The target is a tRNA methyltransferase from Bacillaceae, and the stretch used here may be only one domain of it.

Target sequence: MNLIKSVINNKINNITADELMKYAQQYSISLTNNEAVNIAGVLKGKKYDVFNDSERSVIIREISKIAGVKTAKEVNRLFLNLTRFG

Starting nanobody: EVQLVESGGGLVQTGGSLRLSCTASGSSSNIVREGWYRQVPGTQYELVAGILFGVVKIYEDSVKGRFTISRDNAKNTLYLQMNSLKPEDTGMYYCAGRDIDRPGQSWGQGTQVTVSS

A model of the two together, with the target as the first chain:
Amino acid sequence: MNLIKSVINNKINNITADELMKYAQQYSISLTNNEAVNIAGVLKGKKYDVFNDSERSVIIREISKIAGVKTAKEVNRLFLNLTRFG
Amino acid sequence: EVQLVESGGGLVQTGGSLRLSCTASGSSSNIVREGWYRQVPGTQYELVAGILFGVVKIYEDSVKGRFTISRDNAKNTLYLQMNSLKPEDTGMYYCAGRDIDRPGQSWGQGTQVTVSS
């Protein structure tokens, strides 16, 4: 459990715009390159714990401001599938 | 529904190798997280190796350098190559996966790995 949590959090907090575009295409999430750059900038150096409901909600709200509610909901679904075991 | 079927377990001597396979019926290309878990009697499940987003490989520290996880998408099969096996690796090994489009995590029935001294 701690290993999965550590790797996922490290990936999210160090994710690049190129990676965001790649994952968006893979999971059919609507995202422009400019939005990806801005989202990556918001996440950099913040040390978010995506397994914490409050911290995850902060990330999703920032994504909603940048890329809109539809994209934010799609990203939230992805995060929940990454973080839940049941 | 997705069913996961493991195979490849068995009895092997210390230093030996096994390759575990996990084949899914009812495939999906939207897998977000998948991996191999093991349970030593009297303990909780622990992740042995995993793949996130189809590309990011994770290994538990005790197996790093000895185990390799991989996926063959054409065969819809997840593999765990286990080299340099130790008695501490003995346990029931399960594959599990989570896909963005369906609820819950799917688990296999398990395959026993026993490593003798």

Every structure and every binding outcome below is a computed prediction, and none has been measured. Numbering simply counts along each chain as shown.

Compare the D99→S variant with the current lead, which for now is the starting nanobody: which is predicted to bind the target more tightly? Neither; they look equivalent, so the lead stays as it is. D99 sits in CDR3, the third binding loop, where it only just reaches the target's N81. Serine is smaller and uncharged, but it sits at the same marginal distance. With so little contact to begin with, there was probably little to lose.

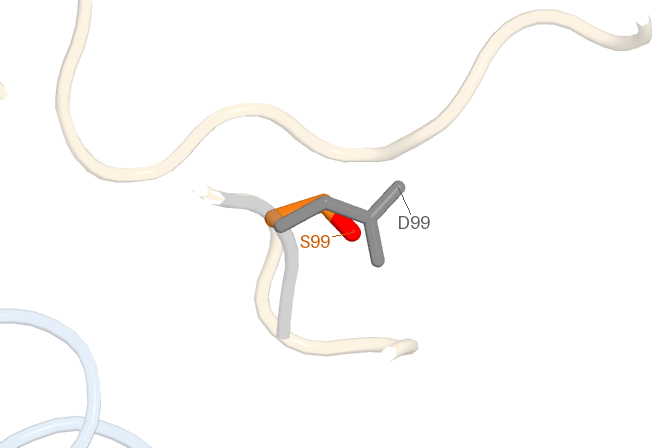
Close-up of D99→S, with the old side chain gray and the new one orange; the target's residues, blue in these views, are too far away to be drawn. Here and below, any dashes link polar atoms that lie close in one sampled model; the text follows the consensus of the predictions, so the two can differ.

If we make four substitutions together, V32→I and R33→L in CDR1, F53→K in CDR2 and R98→K in CDR3, do we lose affinity? Yes, predicted affinity falls, and the lead is kept. In the lead, V32 and F53 both lie against the target's Y27, L78 and L82, while the side chains of R33 and R98 hydrogen-bond to the target's backbone near its C-terminal end. The variant has no reliable modelled pose, so its new contacts can't be read. Placing a charged lysine where F53 met mostly greasy and aromatic residues may well hurt, but the four changes can't be separated.

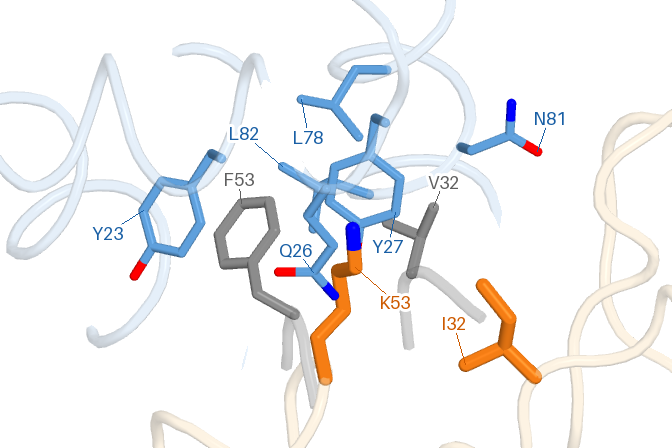
Close-up of V32→I and F53→K, laid onto the earlier design's pose, with the target's Y23, Q26, Y27, L78, N81 and L82.

Assume Y59→L were introduced. Is binding to the target predicted to drop? No, it's predicted to stay level, and the substitution is not carried forward. Y59 is at the end of CDR2, at the rim of the interface, where it makes only glancing contact with the target's L3. Leucine does the same. The aromatic ring seems to contribute little here.

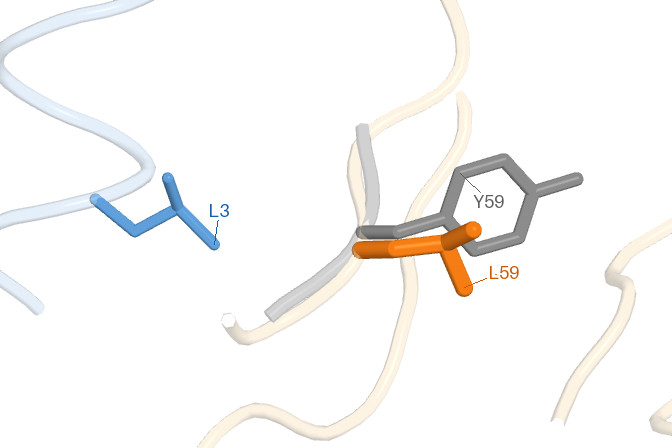
Close-up of Y59→L beside the target's L3.

How does a variant with V32→I, F53→L, R98→L and D101→G stack up against the current lead on binding? Behind it, by prediction, so the lead stands. Two of these residues are charged CDR3 side chains: R98 lies against the target's N81 and R84, and D101 forms a salt bridge with the target's R77. Both charges disappear, which could plausibly cost binding. Again there is no trustworthy pose for the variant, and the contacts can't say which substitution matters most.

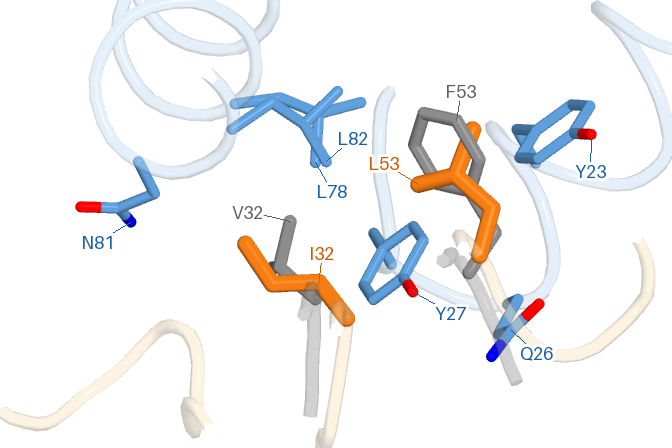
Close-up of V32→I and F53→L, with the target's Y23, Q26, Y27, L78, N81 and L82.

What's the likely effect of Y59→F? Likely no real change in predicted binding, and the lead remains in place. This removes only the hydroxyl of the tyrosine and keeps the ring. The residue still just grazes the target's L3, while the neighboring I58 picks up a contact with the target's I4. That extra contact doesn't shift the prediction. As with leucine at this position, the side chain seems too peripheral to matter much.

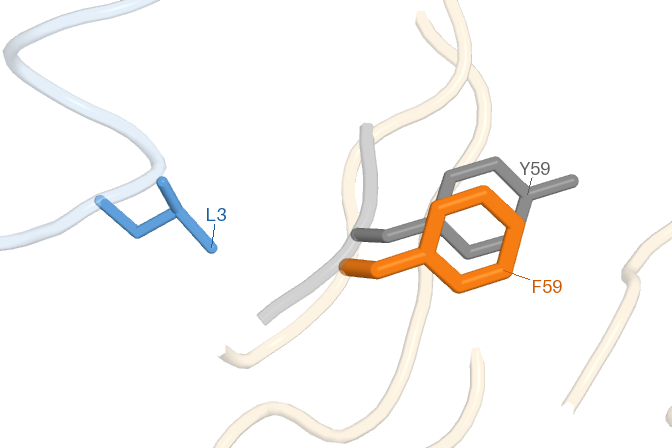
Close-up of Y59→F beside the target's L3.

Compare the I58→R variant with the current lead: which is predicted to bind the target more tightly? The lead does, so the substitution is dropped. I58, in CDR2, rests on the target's L3 and V7, both greasy. Arginine is long and positively charged, a poor match for that surface, and this is the likeliest reason for the drop. The variant's own pose is too uncertain to show where the arginine would go.

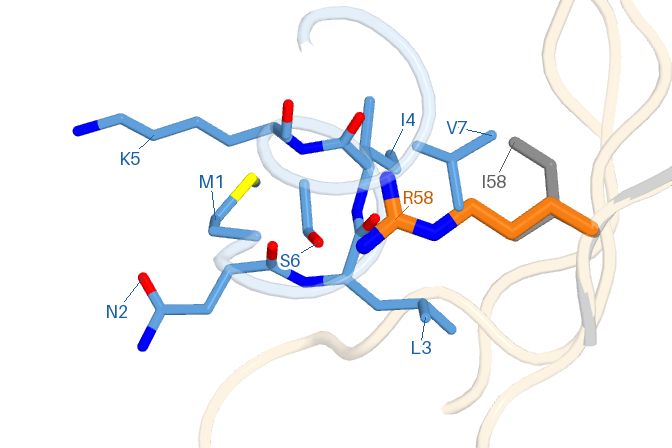
Close-up of I58→R, laid onto the earlier design's pose, with the target's M1, N2, L3, I4, K5, S6 and V7.

If we make V55→D, do we lose affinity? No, we are predicted to gain it, and D55 joins the lead. V55 is a CDR2 residue that merely brushes the target's Y23. Aspartate forms a salt bridge with the target's K22 and a hydrogen bond with Y23. A negative charge facing a lysine is a natural pairing, and it probably accounts for the gain. I58 also touches the target's I4 in this model.

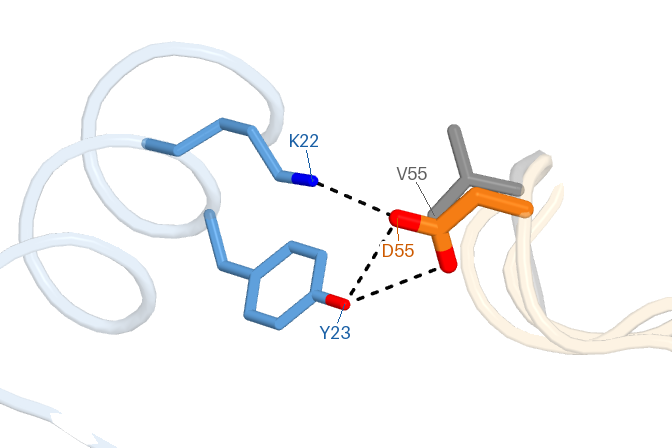
Close-up of V55→D, with the target's K22 and Y23.

Assume R33→W were introduced. Is binding to the target predicted to drop? No, it's predicted to rise by a large margin, and W33 is carried forward. R33, in CDR1, uses its side chain to hydrogen-bond to the backbone of the target's N81, L82 and R84, and it also lies on F85. Tryptophan gives up those hydrogen bonds and packs on the target's I4 and F85. A broad aromatic side chain suits two greasy neighbors, which likely outweighs the loss. Contacts shift nearby too: F53 reaches the target's K11, and the backbone of D99 bonds to N81, while R98 loses some hydrogen bonds.

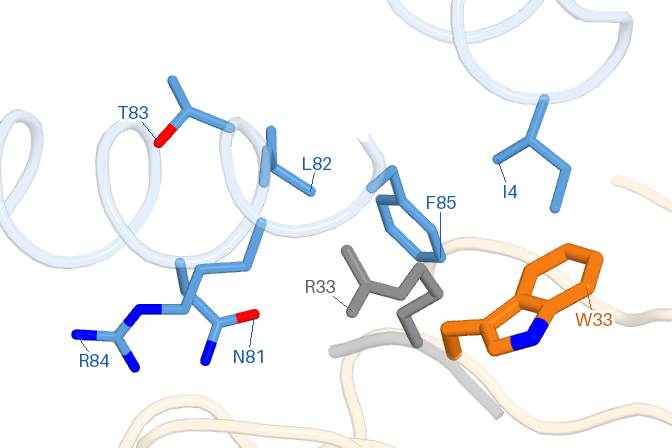
Close-up of R33→W, with the target's I4, N81, L82, T83, R84 and F85.

How does the N30→R variant stack up against the current lead on binding? Roughly level, by prediction, so N30 stays for now. N30 is in CDR1, near the target's Q26 and Y27 but hardly engaged with them. Arginine does far more: it lies on Y27, hydrogen-bonds to that residue's backbone and forms a salt bridge with the target's E74. Yet it also sits close to the target's R77, and I100 loses its contact with Y27. Repulsion between the two positive charges may cancel part of the benefit.

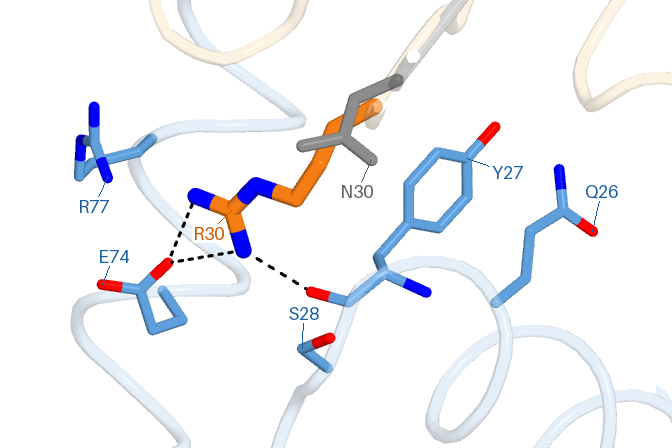
Close-up of N30→R, with the target's Q26, Y27, S28, E74 and R77.

What's the likely effect of combining N30→R with V56→I, I100→L and G104→L? Likely a gain in binding, and all four substitutions enter the lead. R30 again lies on the target's Y27 and bonds to its backbone, this time without the salt bridge to E74. I56, in CDR2, now packs on the target's K11, which the smaller valine only approached. In CDR3, L100 keeps the contacts I100 had with the target's Y27, R77 and L78, and L104 stays at the margin near R84. Since N30→R alone looked neutral, the gain probably depends on the other changes or on the combination, but the contacts don't settle which.

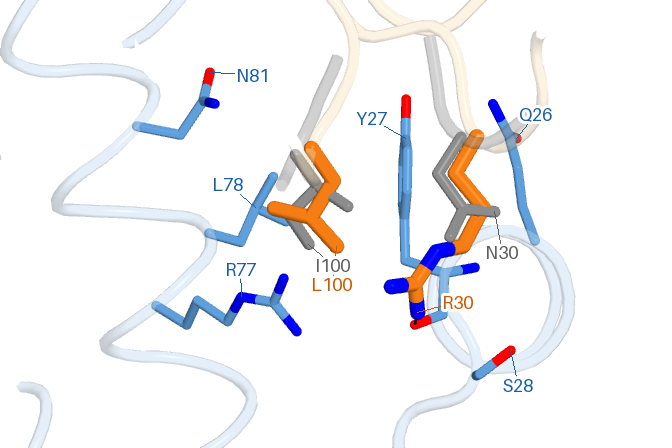
Close-up of N30→R and I100→L, with the target's Q26, Y27, S28, R77, L78 and N81.

Compare the variant carrying R30→T, I31→W, V32→L and F53→L with the current lead: which is predicted to bind the target more tightly? The lead does, and it goes on unchanged. T30 still touches the target's Y27 but loses the arginine's hydrogen bond to its backbone. W31 keeps the bond that I31's backbone made to Y27, and L32 gains contact with the target's N81 and L82. L53 keeps Y23 and Y27 but loses L82. Trading an aromatic ring for a smaller side chain at 53 may contribute, though no single substitution can be blamed.

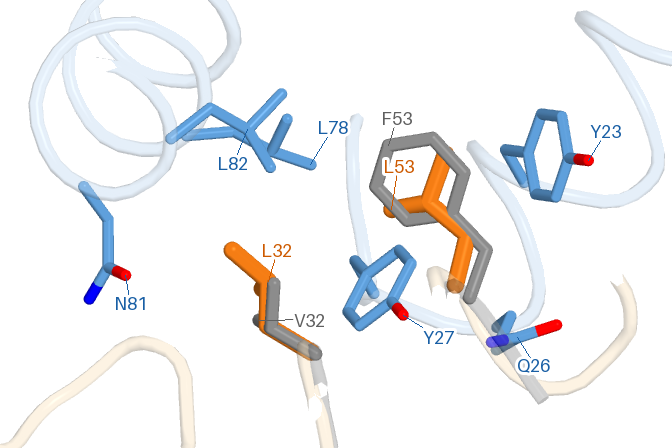
Close-up of V32→L and F53→L, with the target's Y23, Q26, Y27, L78, N81 and L82.

If we make F53→S, do we lose affinity? Yes, predicted affinity falls sharply, and F53 is retained. This CDR2 phenylalanine packs on the target's Y23, Y27 and L82, and its backbone hydrogen-bonds to Q26. Serine is small and polar, so it can't fill the same greasy space. That loss is the probable cause, and the variant no longer has a dependable modelled pose. Here the substitution stands alone, so the drop belongs to position 53.

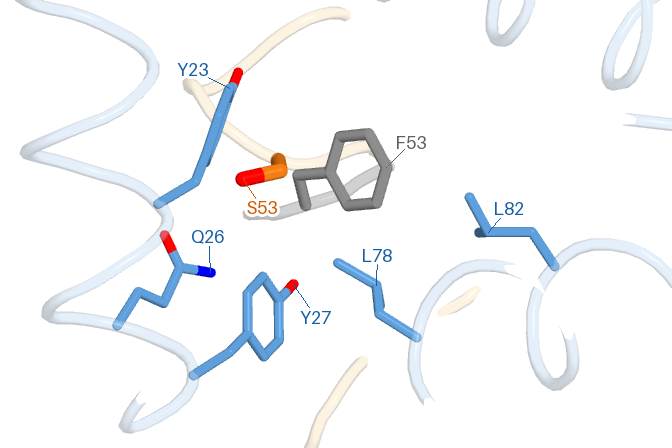
Close-up of F53→S, laid onto the earlier design's pose, with the target's Y23, Q26, Y27, L78 and L82.

Assume I31→A, F53→L, I58→R and L100→K were introduced together. Is binding to the target predicted to drop? Yes, predicted to drop a long way, so none of them is kept. Surprisingly, many contacts survive. A31 keeps its backbone bond to the target's Y27, L53 touches the same residues as F53, and R58 still lies on L3 and V7. K100 even gains a salt bridge with the target's E74. The contacts alone don't explain so large a fall. One possibility is the cost of placing two positive charges where greasy side chains had been.

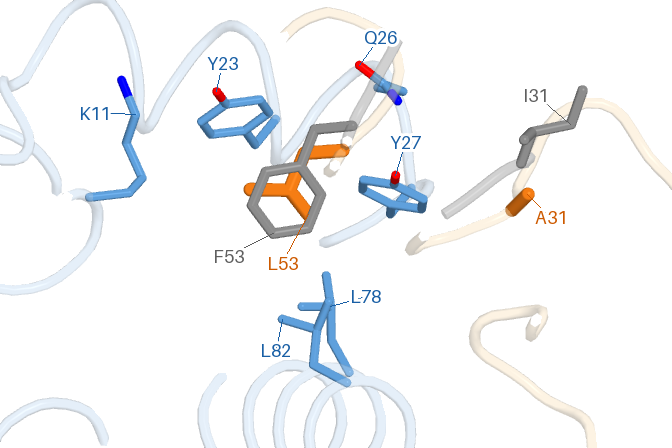
Close-up of I31→A and F53→L, with the target's K11, Y23, Q26, Y27, L78 and L82.

How does the Q105→D variant stack up against the current lead on binding? Ahead of it, by prediction, and D105 becomes part of the lead. Q105, at the end of CDR3, has no steady contact with the target. Aspartate forms a salt bridge with the target's R84, and that pairing of opposite charges is the likely source of the gain. Nearby, the side chain of R98 and the backbone of R102 each add a hydrogen bond to R84.

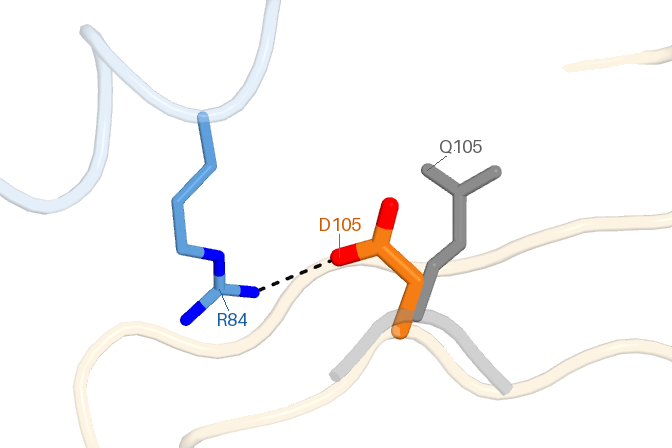
Close-up of Q105→D, with the target's R84.

What's the likely effect of making I56→L, I58→L, D101→G and D105→N together? Likely a large loss in binding, so the lead is left alone. L56 still packs on the target's K11, and L58 keeps I4 and V7 but lets go of L3. The bigger change is in CDR3: G101 loses the salt bridge to the target's R77, and N105 loses the one to R84. Removing two negative charges that face arginines is a reasonable explanation, although the leucines could also contribute.

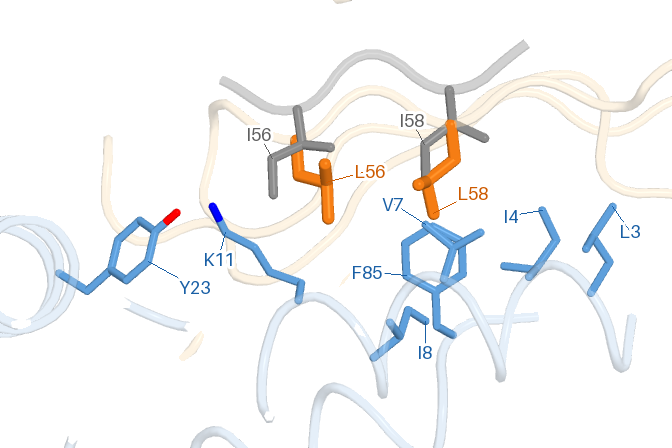
Close-up of I56→L and I58→L, with the target's L3, I4, V7, I8, K11, Y23 and F85.

Compare the variant carrying V32→E, D55→I, I56→V and L100→G with the current lead: which is predicted to bind the target more tightly? The lead does, by a wide margin. In it, V32 packs on the target's Y27, D55 pairs with K22, I56 covers K11, and L100 lies on Y27, R77, L78 and N81. The variant puts a charge at 32, removes one at 55 and strips away the side chain at 100. Any of these could hurt, but without a confident pose the damage can't be divided among them.

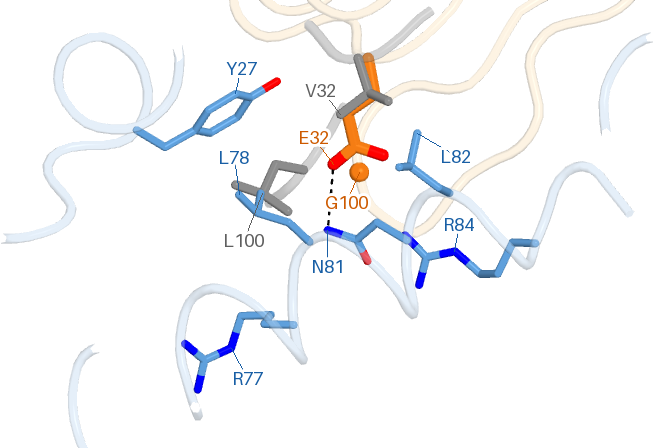
Close-up of V32→E and L100→G, with the target's Y27, R77, L78, N81, L82 and R84.

That leaves the design with D105 as the overall best, predicted to bind far more tightly than the starting nanobody. It differs from the start by N30→R, R33→W, V55→D, V56→I, I100→L, G104→L and Q105→D.

Final nanobody: EVQLVESGGGLVQTGGSLRLSCTASGSSSRIVWEGWYRQVPGTQYELVAGILFGDIKIYEDSVKGRFTISRDNAKNTLYLQMNSLKPEDTGMYYCAGRDLDRPLDSWGQGTQVTVSS

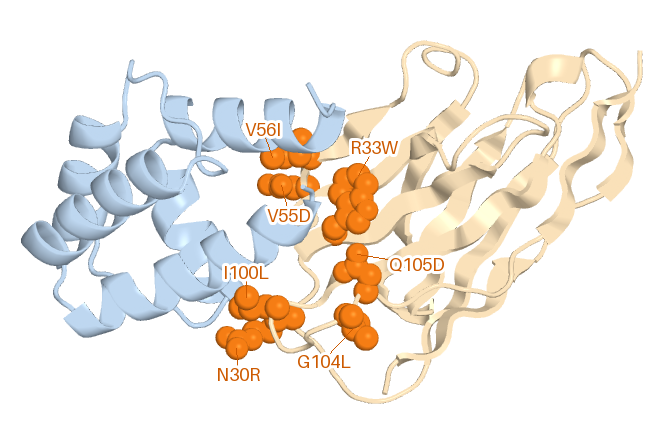
The whole final complex, with the target pale blue, the nanobody pale orange and the side chains that differ from the start shown as orange spheres.

What does this target want from a binder? The predictions favor greasy and aromatic side chains over its exposed hydrophobic patches, with acids placed opposite its basic residues. The clearest positions are those tested alone. At 53, keep phenylalanine against the target's Y23, Y27 and L82: serine is predicted to be very costly, and leucine or lysine appeared only in combinations that fell. At 33, tryptophan suits I4 and F85. At 58, keep isoleucine near L3, I4 and V7, and avoid arginine. Aspartate is favored at 55, facing K22, and at 105, facing R84.

Other lessons are softer, because the substitutions came in groups. D101, which pairs with the target's R77, was lost only in combinations that fell, so keeping it looks prudent. The same goes for R98, for a greasy residue at 100 and for valine at 32. Arginine at 30 is tolerated, with no predicted gain of its own. Positions 59 and 99 look forgiving, at least for the substitutions tried. Above all, the predictions advise against putting positive charge on the greasy patches or removing the acids that face the target's lysine and arginines.